Design review of a minibinder against an Acidobacteriota periplasmic protein

The target is a periplasmic protein from Acidobacteriota: MFKHATLLTLLLVAALPLAAQRPGRGGHASQRGMGAPVFACLELTENQKIQMKSITEKHQATMEAKRKAAQEATQALHRASRTAATSEADLKALHDRASAARFELMQARRAMQQEHRAVLTADQLVKMEKYQAERQERMKNGAFGRGHRKGSRPGMGPGPR

The starting design is a 63-residue minibinder: MSLIDRLFQLYIMYQLSGGSGEEFREEFEELFREIEEEIDEFSEEDREFFMRVRREIREDMNE

Predicted starting complex, target first:
Amino acid sequence: MFKHATLLTLLLVAALPLAAQRPGRGGHASQRGMGAPVFACLELTENQKIQMKSITEKHQATMEAKRKAAQEATQALHRASRTAATSEADLKALHDRASAARFELMQARRAMQQEHRAVLTADQLVKMEKYQAERQERMKNGAFGRGHRKGSRPGMGPGPR
Amino acid sequence: MSLIDRLFQLYIMYQLSGGSGEEFREEFEELFREIEEEIDEFSEEDREFFMRVRREIREDMNE
């Protein structure tokens, strides 16, 4: 069954040999390919990838259980908050239950994170933290620095439109 | 590097950051779109991994 679907897909792909027809752009595409930034600089070894996968699998059941519990507790709170008959005391109890479930999820995630970090060399860990800090700053500036009042050229001209 | 390898590494970086998803949102969604365009070419195991990561990331970011 999927062989026939794959064959049809290959026929469509065969109609698109555009990348092969325009090899002169390869040099510029190579430089743009570095837009895959952070984990390219870590260069995890094959042994490190195997260890990271093993750690993820080891924690998978616990993470899924804690995520489900937090989701269910949050949904129960939201349903109760939309029900006019729900008492303030019941809302508080459901809120506290959701908060506790989210805390347990955070603790489980932290435990897995510590194991993942232990796989990295010291140099890799420094690189990872540096790039994460830089990316976090870029996201904040991108989200808030969109103002058209850039210091150099405010576009405040009163254009009649 | 394969799309699944890229997803795995991005997921590990996300976990190493403590599950703070906002600075990773754009990268994950871009990679999800690339994987979705080729989803039928992946093994059952790779598709299951992708769907699990996608669900987790979207829940974390929309929670």

All structures and binding outcomes here are model predictions, and experiments might show something different.

With Q to H at position 9, M to F at position 13 and S to T at position 17, predicted association is favored over the starting design. All three sit in helix 1. H9 keeps the contact with target F39 and adds K49. F13 retains target V38 and M128 and trades L42 for Y131 and Q132, plausibly because its ring covers a broader surface. T17 rests against target Q132, which serine only grazed. The credit cannot be divided from this mutant alone, which becomes the parent.

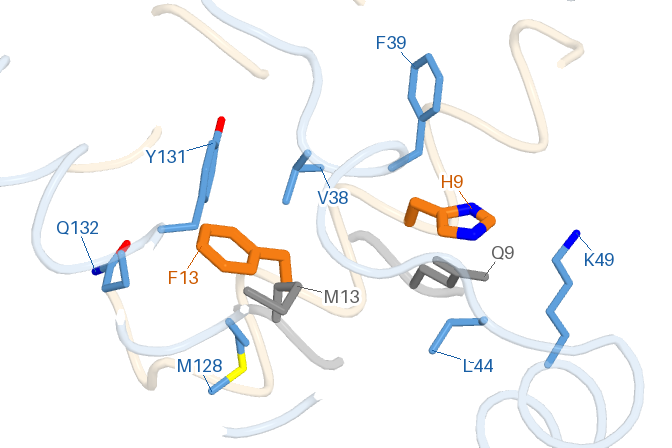
M to F at position 13 and Q to H at position 9, old side chains gray and new ones orange, with target residues including V38, F39, K49 and Y131 in blue. Each close-up shows one of several predicted models, with close polar atoms joined by dashes; the discussion ignores those that don't recur across predictions.

Adding E to K at position 41 is expected to leave binding about the same. Neither side chain at this helix 2 site holds a target contact. Binder E45 gains a salt bridge to target K53 without evident benefit, and the parent stays.

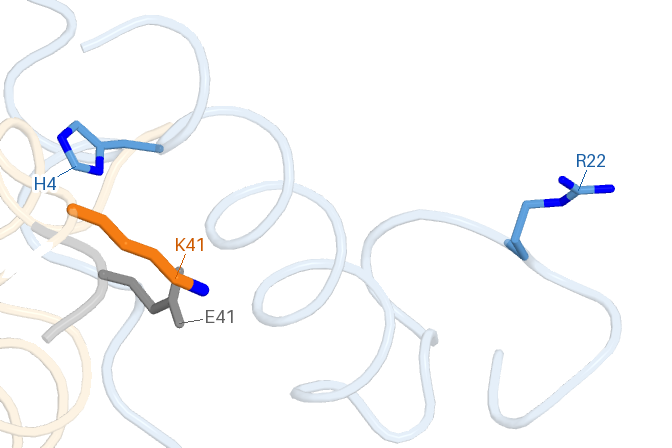
E to K at position 41, with target H4 and R22.

Predicted affinity for E to I at position 23, R to M at position 33 and E to V at position 56 is compromised. In helix 2, E23 hydrogen-bonds to target Q132 and Q136 and pairs with R135. Isoleucine keeps the backbone bond to R135 and some packing, but cannot make those side-chain bonds. In helix 3, V56 still touches target R67 without the salt bridge, while position 33 has no steady contact either way. The lost charge pairs are a likely cause.

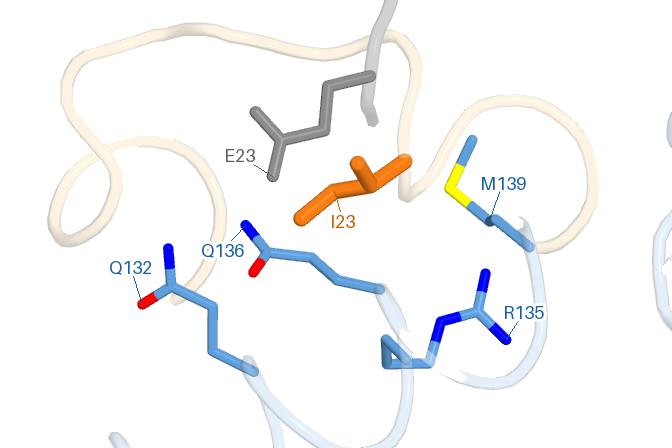
E to I at position 23, with target Q132, R135, Q136 and M139.

Owing to R to K at position 6, D to F at position 46 and R to F at position 55, the modelled complex weakens greatly. R6 lies against target F39, whereas K6 hydrogen-bonds to target S30. F55 gives up a salt bridge to target E64, and binder R52 stops packing against target Q60. Neither new phenylalanine in helix 3 finds a target partner, so the mutant appears to sacrifice contacts for unused hydrophobic surface.

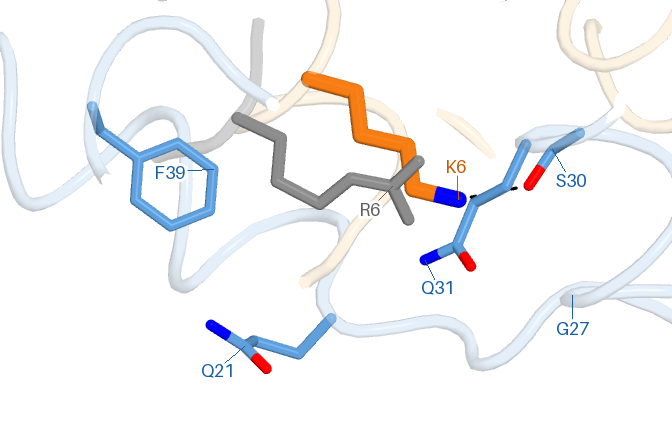
R to K at position 6, with target S30, Q31 and F39.

Swap in E to Q at position 27 and the design ends up a weaker predicted binder. E27, in helix 2, packs against target R135 and forms a salt bridge with it. Q27 does neither, and binder E23 also loses its backbone bond to that arginine. Since glutamine is similar in size, the negative charge is probably what matters.

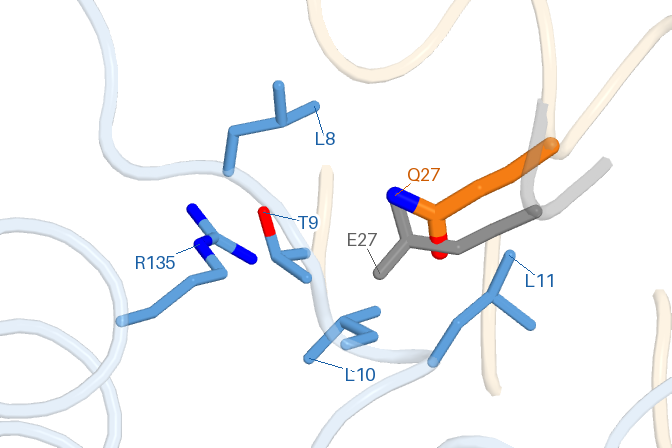
E to Q at position 27, with target R135 and L8 through L11.

For the binder carrying L to W at position 3, L to F at position 10 and S to W at position 43, computed association is strongly disfavored. Of these sites, only L10 steadily touches the target in the parent, at V38. The mutant cannot be placed reliably on the target, so contacts do not reveal which bulky substitution does the harm.

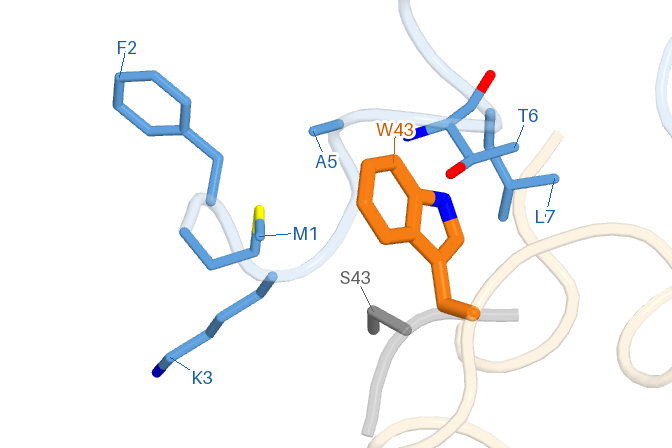
S to W at position 43, overlaid on the parent's pose, with target M1, F2, K3 and A5 through L7.

Adding H to Q at position 9 is predicted to make binding weaker. This reversion keeps target F39 but loses K49, and binder M1 slips off F39. It isolates histidine as useful, perhaps because its ring can span both target side chains. H9 stays.

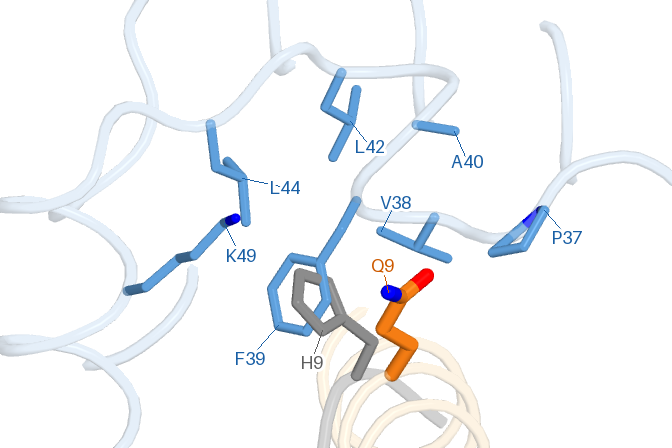
H to Q at position 9, with target F39, L44 and K49.

Predicted affinity for E to L at position 63 is improved. The terminal glutamate only brushes target R102, while leucine settles against target A70 and Q71. Binder D60 also gains a salt bridge to target R67. A nonpolar side chain seems to anchor the tail beyond helix 3, and this mutant becomes the parent.

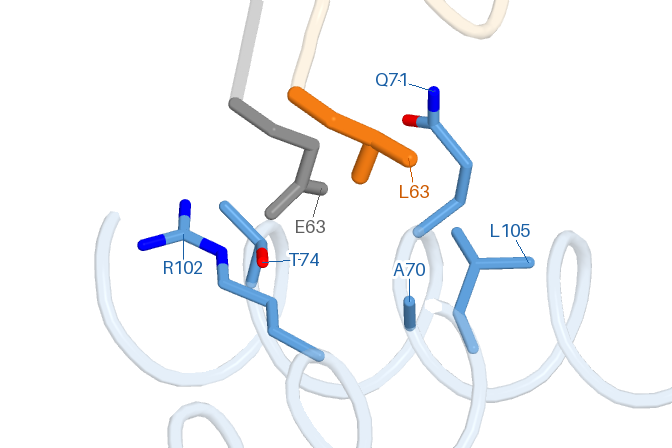
E to L at position 63, with target A70, Q71 and R102.

With L to G at position 16 and E to M at position 56, the modelled complex weakens sharply. L16, in helix 1, nestles among target L42, H116, R117, L120 and M128, with backbone hydrogen bonds to Q113 and R117. Glycine loses all of this and may also loosen the helix. M56 forfeits the salt bridge to target R67, so either substitution could contribute.

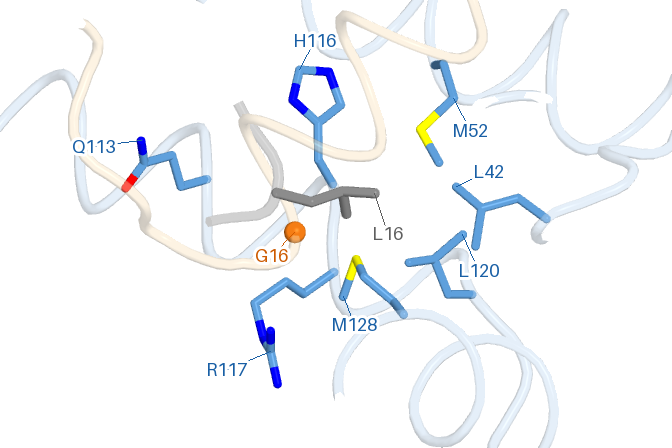
L to G at position 16, with target L42, H116, R117, L120 and M128.

Swap in L to D at position 16, E to T at position 34 and N to Y at position 62, and predicted binding ends up weaker. D16 hydrogen-bonds to target Q113 and pairs with R117, but of leucine's packing partners it keeps only M128. T34 and Y62 make no lasting target contact. The new polar bonds apparently cannot replace filling a largely hydrophobic pocket.

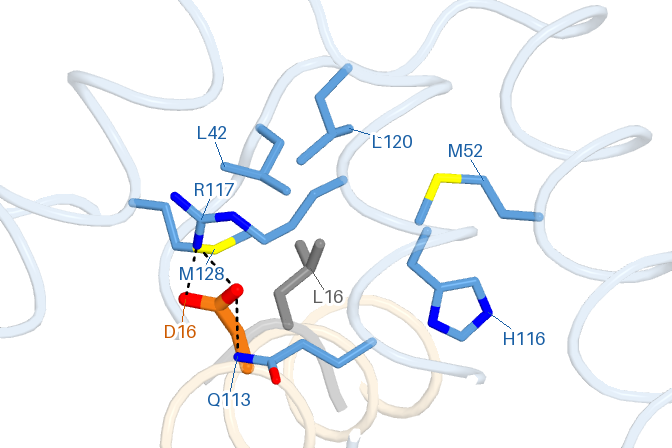
L to D at position 16, with target Q113, R117, L120 and M128.

For the binder carrying F to S at position 8, Q to S at position 15 and L to F at position 31, predicted association is disfavored. In helix 1, F8 lies against target K49 and K53, whose long aliphatic stems suit a ring, and S8 reaches neither. S15 hydrogen-bonds to target H116 but loses M112. Position 31 stays off the interface, so reduced packing by the serines is the likelier explanation.

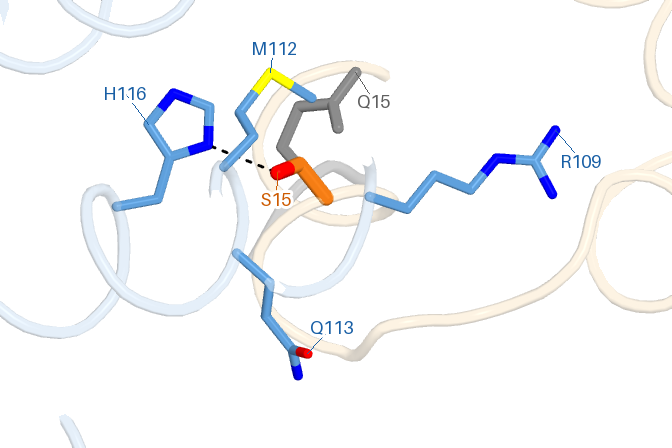
Q to S at position 15, with target M112 and H116.

Adding E to V at position 23 is expected to weaken binding. Valine retains just the backbone bond to target R135, losing the salt bridge, the hydrogen bonds to Q132 and Q136, and the contact with M139. Together with the isoleucine mutant, this suggests that a branched nonpolar residue suits this mostly polar patch poorly.

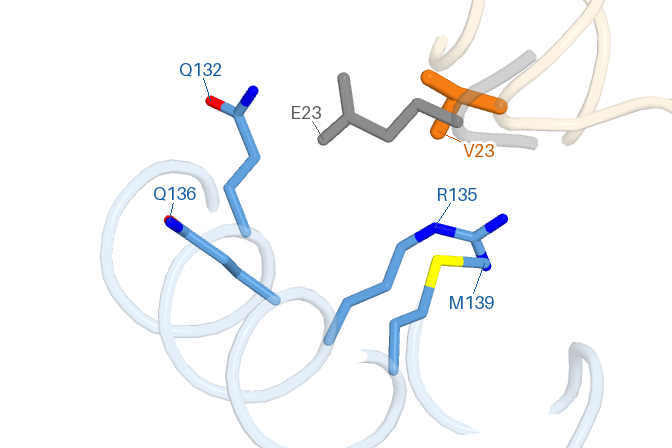
E to V at position 23, with target Q132, R135, Q136 and M139.

Computed affinity for R to E at position 58 is reduced. Neither residue holds a target contact, but nearby in helix 3, binder E59 replaces D60 as the salt-bridge partner of target R67. The effect may be indirect, and the contacts do not settle it.

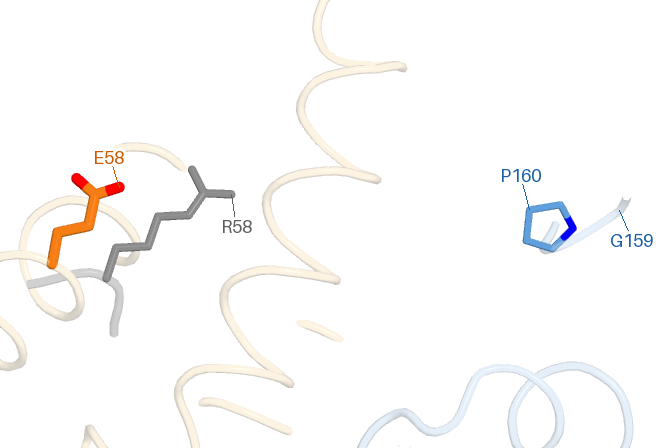
R to E at position 58, with target G159 and P160.

Owing to M to L at position 1 and I to V at position 12, the predicted complex weakens. L1 loses methionine's contact with target F39. V12, in helix 1, still meets target M52, though with a smaller side chain, and binder E23 loses its bond to target Q132. Either substitution could be responsible.

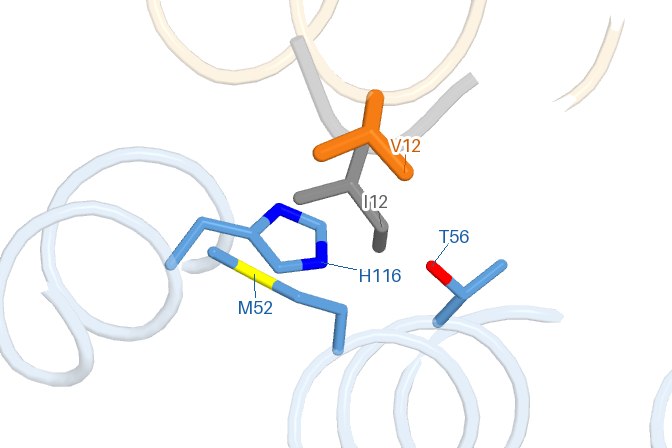
I to V at position 12, with target M52, T56 and H116.

Swap in F to L at position 24 and E to Q at position 59, and the design ends up a stronger predicted binder. Q59 stays against target R67 and adds a hydrogen bond to Q71. L24 largely withdraws from target R135, and binder E23 loses its salt bridge there and its bond to Q132. The helix 3 gain may outweigh these helix 2 losses, though neither substitution is tested alone. This mutant becomes the parent.

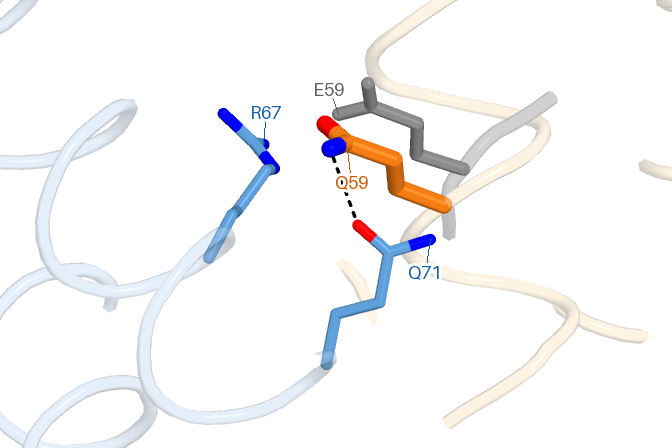
E to Q at position 59, with target R67 and Q71.

With Q to L at position 15, E to G at position 26 and E to D at position 27, predicted association is on par with the parent. L15 keeps target H116 but loses M112, and position 26 has no steady contact either way. D27 preserves the salt bridge to target R135 and adds M34, consistent with charge mattering more than length. The parent is retained.

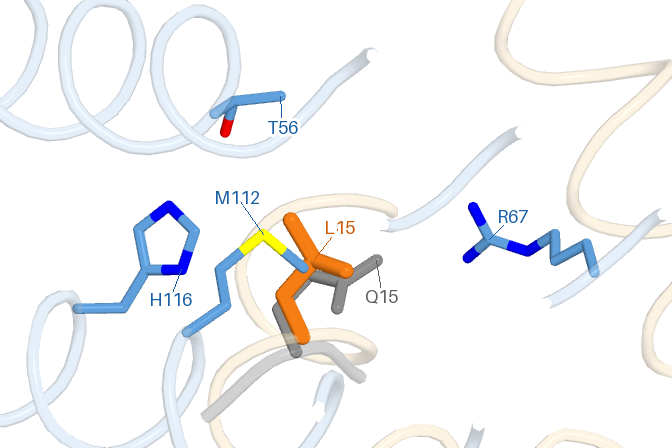
Q to L at position 15, with target M112 and H116.

The best design carries H9, F13, T17, L24, Q59 and L63, and is predicted to bind far better than the start: MSLIDRLFHLYIFYQLTGGSGEELREEFEELFREIEEEIDEFSEEDREFFMRVRREIRQDMNL

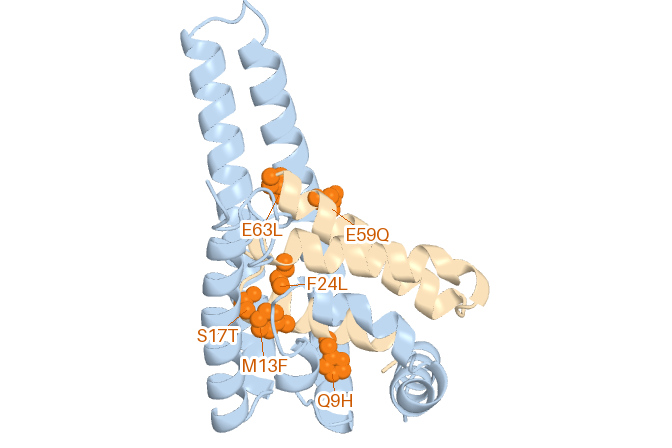
The whole final complex, target pale blue and binder pale orange, with side chains that differ from the start as orange spheres.

The predictions favor a binder whose helix 1 supplies substantial packing: leucine at 16 in the pocket around target L120 and M128, and histidine at 9 beside target F39. Aromatic rings at binder positions 8 and 13, along with M1, R6 and I12, also look worth keeping, though that evidence comes from combined substitutions. In helix 2, they favor glutamate at 23 and an acidic residue at 27, facing target R135. Along helix 3, the favored design pairs R52 and R55 with target E64, and E56 and D60 with target R67, then places a neutral amide at 59 and leucine at 63 near target Q71.

The predictions argue against glycine or aspartate at binder position 16, branched nonpolar residues at 23, removing the charge at 27, reversing it at 58, and adding several bulky aromatics at the margins of the interface or beyond.